Designing an antibody against a Bradyrhizobium lysozyme

An arginine stands out on this target, a positive charge on a helix with valines on either side of it in the sequence. The target is a lysozyme from an unclassified Bradyrhizobium, possibly just one domain of it, and the binder is an antibody Fv. Every structure and binding outcome here is a prediction from a computed model of the interface, and none is measured.

Target: MKTAHKAGAAGAGAIVLACAFIQPWEGLWTTAKVDTIGTGRPVTWCYGETEGPVKVGQKFTPKQCEDMLAAKLPRYNDEISRCIHVPISDKTRAAFISFAYNVGSAGFCRSSSARRLNAGDYRGACDGLMQWTRAQGKVVRGLVNRRTKERQLCLEGLTDVDVNRAAKADRGPVPAAHHYRWTDYVRNWWRIFVSKISL

Starting design: VH: QVQLVQSGAEVKKPGASVKVSCKASGYTSDNGAIVWVRQAPGQGLEWMGDLYPYGGYTFYSENFKGRVTMTRDTSTSTVYMELSSLRSEDTAVYYCARPSSSYMALAHWGQGTLVTVSS VL: DIQMTQSPSSLSASVGDRVTITCQASQDASNFLSWYQQKPGKAPKLLIYYADRLKDGVPSRFSGSGSGQDYTLTISSLQPEDFATYYCLQDNINRATFGQGTKLEIK

Numbering runs sequentially along each chain, without a standard antibody scheme. In the starting model, target Arg141 forms salt bridges with heavy-chain Asp50 and light-chain Asp91. Aromatic residues of the second heavy-chain loop, CDR-H2, lie across the neighbouring surface, while the light chain reaches target Gln23, Pro24 and Trp25. Each design is made from the running best and compared with it.

1. Q: Should we expect light-chain Y50S and N94D to leave binding intact, or change it? A: Change it, for the better, the model predicts. Tyr50, in CDR-L2, lies against target Gln23 and Pro24 and hydrogen-bonds to the Gln23 backbone, whereas the small serine makes no lasting contact. Position 94, in CDR-L3, only grazes target Arg141 with either side chain. The binder shifts, and heavy-chain Phe59 gains contact with target Val140. Losing the ring may let the binder settle better, or the new negative charge may suit the arginine, but we cannot separate the two. Both replacements enter the running best.

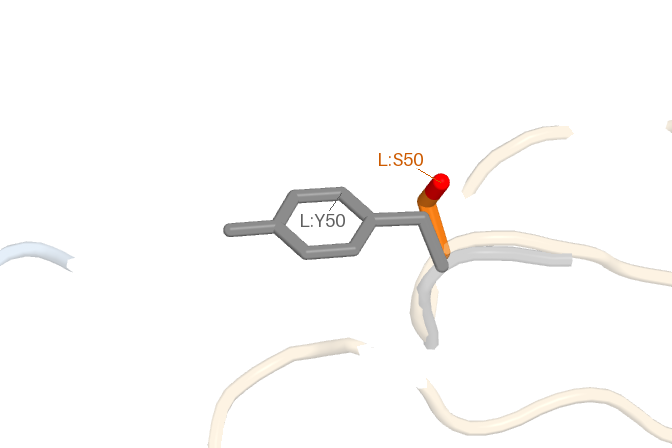
Light-chain Y50S, with the old binder laid onto the new pose, the old side chain gray and the new one orange; target residues are blue in close-ups, but none is near enough to appear here. Only one of the repeated predictions is pictured each time, with dashes for its possible hydrogen bonds; a bond that most other predictions lack is treated as absent in the text.

2. Q: Would heavy-chain F59Y and S102A hurt how this binder sticks? A: Yes, they are predicted to hurt badly, and we discard them. Phe59, in CDR-H2, rests on target Val139, Val140, Arg141 and Val144, while Ser102, in CDR-H3, merely brushes target Lys149. The model cannot place the variant reliably, so we have no new contacts to read. Tyrosine's hydroxyl may sit poorly among the valines, though the alanine could also contribute.

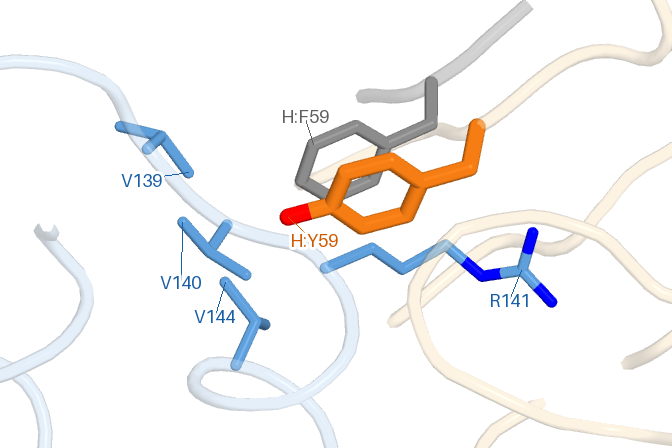
Heavy-chain F59Y with target Val139, Val140, Arg141 and Val144.

3. Q: Can you tell me whether heavy-chain S101D and light-chain F32W improve affinity? A: No, predicted affinity is about steady. In CDR-H3, Ser101 grazes target Lys149, while the aspartate lies against target Gln152 and makes a backbone hydrogen bond with it. In CDR-L1, Phe32 covers target Pro24 and Trp25, but the larger tryptophan keeps only Pro24. As the binder shifts, heavy-chain Tyr52 gains a hydrogen bond to target Asn145 and loses contact with Thr148, and light-chain Asp91 loses its bond to Asn145. Gains and losses plausibly cancel, and the running best stands.

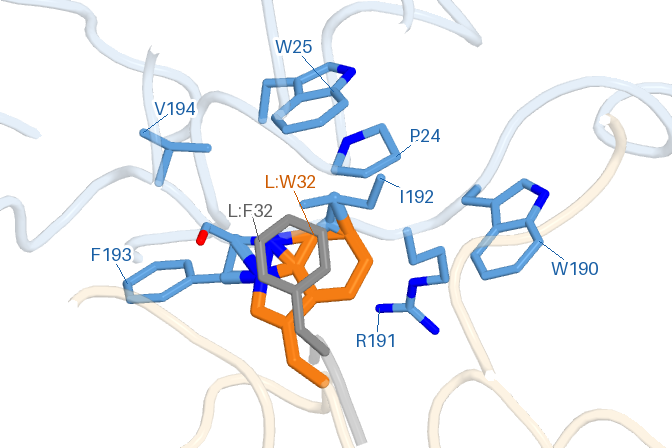
Light-chain F32W with target Pro24, Trp25 and the stretch from Trp190 to Val194.

4. Q: What do heavy-chain S102D and light-chain D91T do to the strength of the complex? A: They weaken it greatly in the prediction and are dropped. Ser102 has only its slight touch on target Lys149, but Asp91, in CDR-L3, pairs with target Arg141 and hydrogen-bonds to Asn145. No dependable pose emerges for the variant. Neutral threonine cannot form a salt bridge, which makes it the natural suspect, although the new charge at 102 is not cleared.

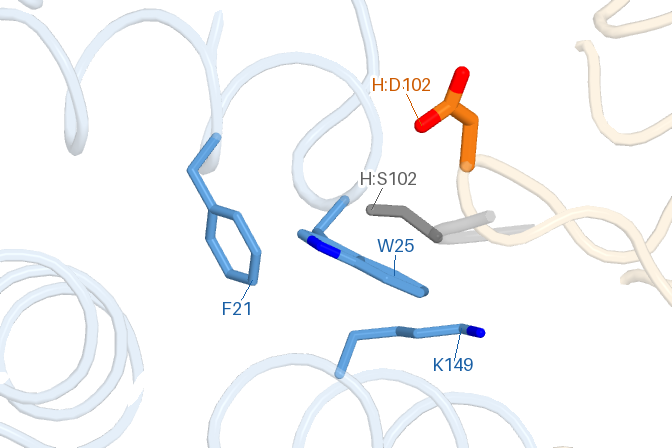
Heavy-chain S102D with target Phe21, Trp25 and Lys149.

5. Q: Where does the heavy-chain Y57W variant land relative to the running best? A: On par in predicted binding. Tyr57, in CDR-H2, lies on target Thr133, Val139 and Val144, and hydrogen-bonds to Thr133 and the backbone of Met130. Tryptophan gives up those bonds but covers the same residues and Met130 as well. Its broader ring seems to repay the lost polar contacts. With nothing gained, the tyrosine stays.

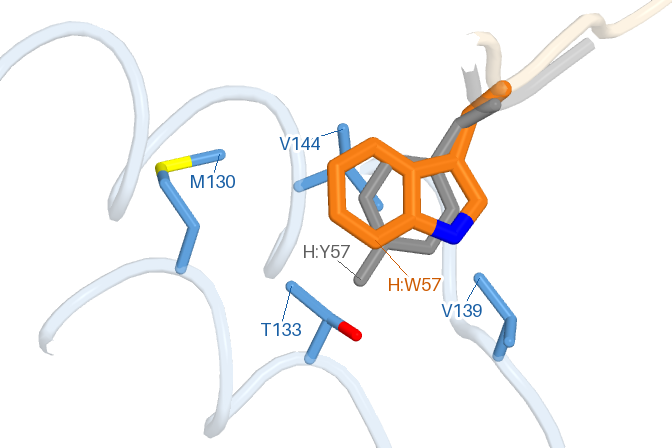
Heavy-chain Y57W with target Met130, Thr133, Val139 and Val144.

6. Q: Should we expect heavy-chain Y57S and F59Q to preserve binding, or alter it? A: Alter it, much for the worse, according to the model. Together the original rings cover the target from Thr133 across Val139, Val140, Arg141 and Val144. With serine and glutamine, the binder's placement becomes uncertain. Polar side chains probably make a poor cover for this largely greasy patch, though we cannot divide the loss between them. Neither is kept.

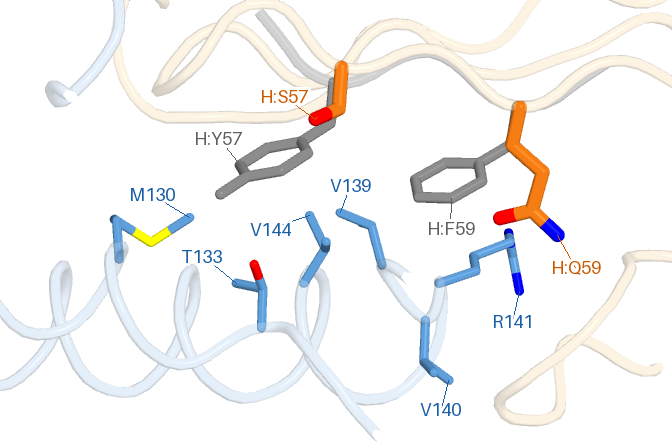
Heavy-chain Y57S and F59Q, laid onto the earlier design's pose, with target Met130, Thr133, Val139, Val140, Arg141 and Val144.

7. Q: Would heavy-chain Y27S and light-chain Q27Y hurt the binder's hold? A: Yes, they are predicted to hurt, so the running best stands. Heavy-chain position 27, in CDR-H1, has no stable target contact before or after. Light-chain Gln27, in CDR-L1, skims target Leu199, and the tyrosine skims Ser195 instead. These contacts do not explain the loss. Perhaps the heavy-chain ring supports the shape of its own loop.

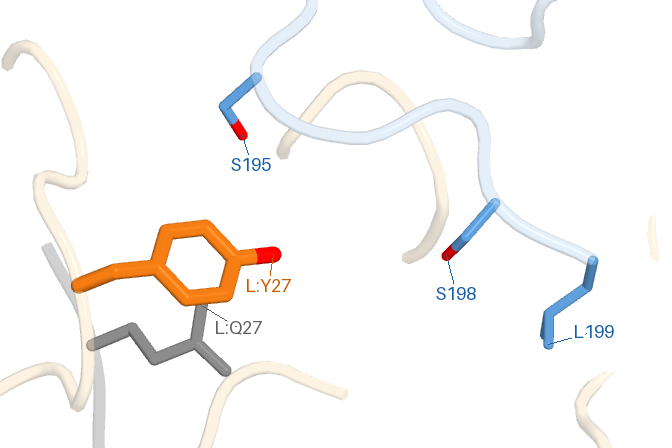
Light-chain Q27Y with target Ser195, Ser198 and Leu199.

8. Q: Does heavy-chain F59R improve affinity for the target? A: No, predicted affinity drops sharply. Phe59 covers the target's valines and Arg141, and with arginine in its place the model finds no trustworthy pose. This replacement comes alone, so the loss belongs to it. It puts a positive charge beside the target's own and removes a flat, nonpolar face. The poor designs with tyrosine and glutamine here also fit a preference for a nonpolar side chain, and we keep phenylalanine.

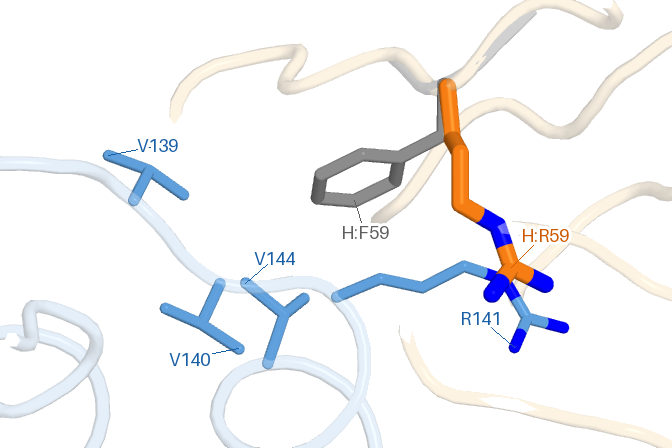
Heavy-chain F59R, laid onto the earlier design's pose, with target Val139, Val140, Arg141 and Val144.

9. Q: What do heavy-chain M104N and light-chain N31Y do to the strength of the complex? A: They strengthen it, by prediction. In the running best, neither Met104 in CDR-H3 nor Asn31 in CDR-L1 holds a steady target contact. The new Asn104 hydrogen-bonds to target Asn145, while light-chain Asp91 loses its bond to that residue. Tyr31 lightly touches target Pro24 and Leu28. An amide may suit this polar spot better than methionine, and the ring may add a little surface, but neither is tested alone. Both join the running best.

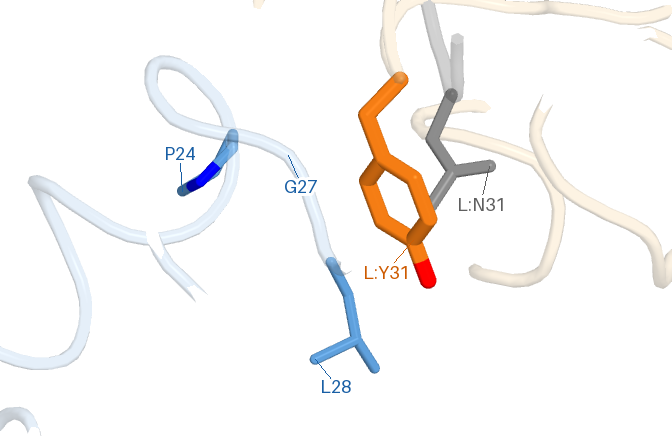
Light-chain N31Y with target Pro24, Gly27 and Leu28.

10. Q: Where does the design with heavy-chain G32N and Y54F land relative to the running best? A: About level in computed binding. Gly32, in CDR-H1, hardly reaches target Thr148 and Gln152, whereas asparagine hydrogen-bonds to Lys149. In CDR-H2, Phe54 keeps the tyrosine's packing against target Asp127, Met130 and Arg151 but lacks the hydroxyl that bonds to Asp127. The new bond may offset the lost one, or neither may matter much. We carry neither replacement forward.

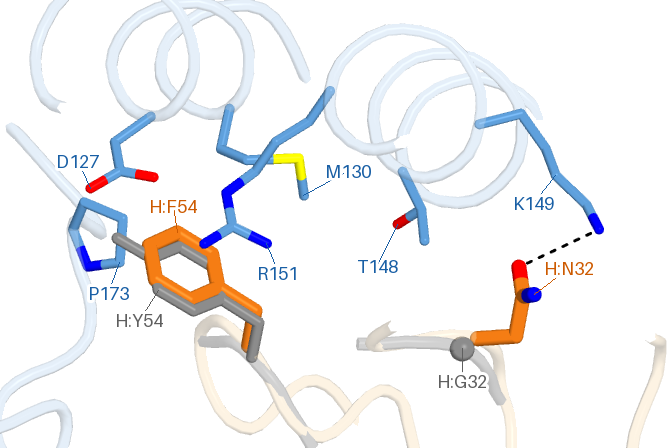
Heavy-chain Y54F and G32N, with the old binder laid onto the new pose, among target Asp127, Met130, Thr148, Lys149 and Arg151.

11. Q: Should we expect light-chain D91T and N92A to leave binding as it is, or change it? A: Change it, with a large predicted loss, and we set them aside. Both CDR-L3 residues hold target Arg141, Asp91 by a salt bridge and Asn92 by a backbone hydrogen bond. The variant cannot be positioned with any certainty. Alanine could in principle keep a backbone bond, whereas threonine cannot supply the charge. D91T also appears in the much weaker design 4, which deepens our suspicion without isolating it.

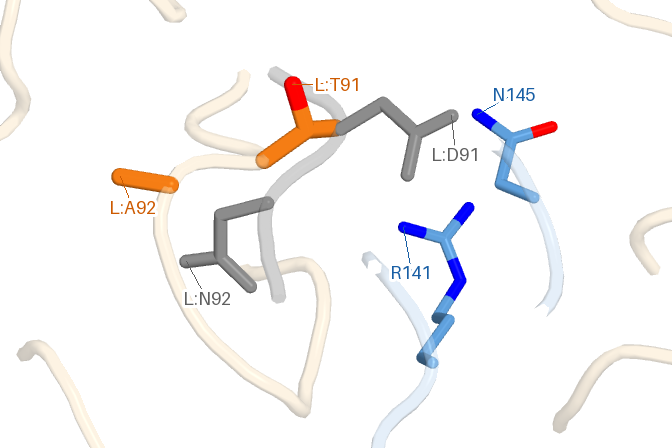
Light-chain D91T and N92A with target Arg141 and Asn145.

12. Q: Would heavy-chain S29G and Y52N hurt how the binder sticks? A: Yes, severely, the model says. Position 29, in CDR-H1, makes no lasting target contact either way. Tyr52, in CDR-H2, spans target Val144, Asn145 and Thr148, while asparagine keeps the Val144 contact and hydrogen-bonds to Thr148. Elsewhere, light-chain Arg53 gains a bond to target Gln23, and heavy-chain Tyr54 loses its bond to Asp127. The new bonds apparently cannot replace a ring lying along the helix, though glycine may also loosen its loop. The running best is unchanged.

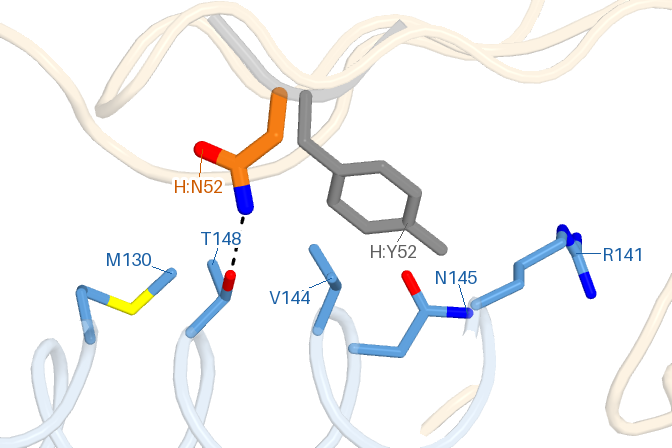
Heavy-chain Y52N with target Met130, Arg141, Val144, Asn145 and Thr148.

13. Q: Can you tell me whether heavy-chain P99D improves affinity? A: Yes, predicted affinity improves. Pro99, in CDR-H3, scarcely meets target Lys149, while aspartate forms a salt bridge with it. Around this lysine, heavy-chain Ser100 and Tyr103 lose backbone hydrogen bonds and Asn104 gains a hydrogen bond. Heavy-chain Ser29 also gains a backbone bond to target Gln152. The gain belongs to this lone replacement, most likely because the lysine now has a charged partner. It becomes part of the running best.

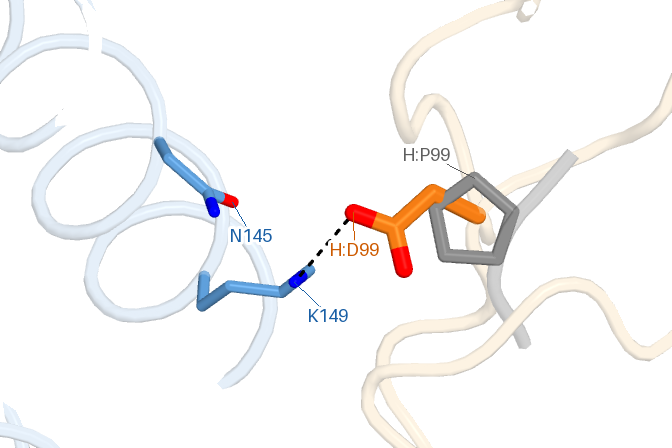
Heavy-chain P99D with target Asn145 and Lys149.

14. Q: What do heavy-chain G32K and F59T do to the strength of the complex? A: They are predicted to weaken it greatly. Gly32 just brushes target Thr148, and Phe59 still covers the valines and Arg141. The model offers no reliable arrangement for the variant. Threonine is small and polar for that patch, and a long, positive lysine may fit badly near target Lys149. Either could be responsible, and neither is kept.

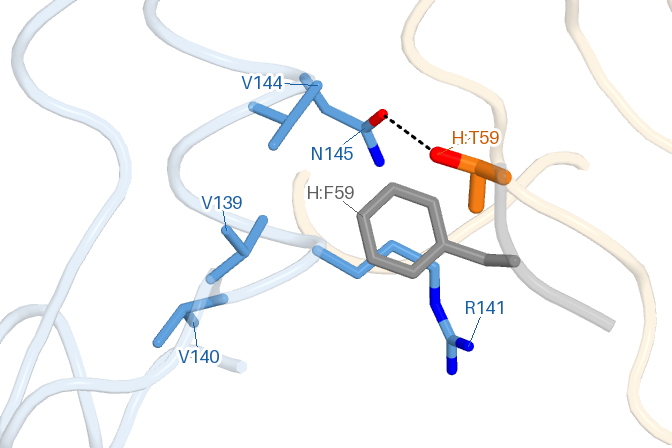
Heavy-chain F59T with target Val139, Val140, Arg141, Val144 and Asn145.

The overall best is design 13, which carries heavy-chain P99D and M104N with light-chain N31Y, Y50S and N94D. Its predicted binding is far better than that of the start, and its interface is modelled with confidence.

Final design: VH: QVQLVQSGAEVKKPGASVKVSCKASGYTSDNGAIVWVRQAPGQGLEWMGDLYPYGGYTFYSENFKGRVTMTRDTSTSTVYMELSSLRSEDTAVYYCARDSSSYNALAHWGQGTLVTVSS VL: DIQMTQSPSSLSASVGDRVTITCQASQDASYFLSWYQQKPGKAPKLLIYSADRLKDGVPSRFSGSGSGQDYTLTISSLQPEDFATYYCLQDNIDRATFGQGTKLEIK

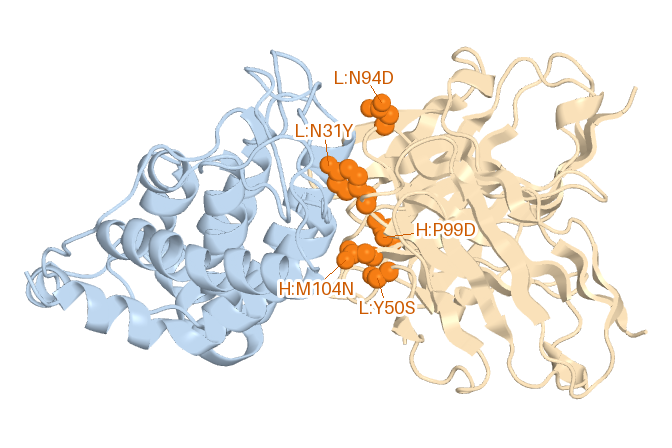
The whole final complex, with the target pale blue, the binder pale orange and side chains that differ from the start as orange spheres.

What, then, does this target want? The predictions favor acidic partners for its positive charges: heavy-chain Asp50 and light-chain Asp91 for target Arg141, and heavy-chain Asp99, aided by polar Asn104, for target Lys149. Light-chain Asn92 and Ile93 add backbone bonds to target Arg141 and Gly142.

They also favor aromatic rings across CDR-H2. Heavy-chain Phe59 covers the target's valines, and Tyr52 follows the helix from target Val144 to Thr148. Heavy-chain position 57 accepts tyrosine or tryptophan, and 54 appears to tolerate phenylalanine. At the edge, light-chain Tyr31 and Phe32 meet target Trp25, while light-chain position 50 can do without its ring.

The predictions argue against arginine at heavy-chain 59 and, less directly, against any polar side chain there, small polar residues at heavy-chain 52 or 57, and loss of the charge at light-chain 91.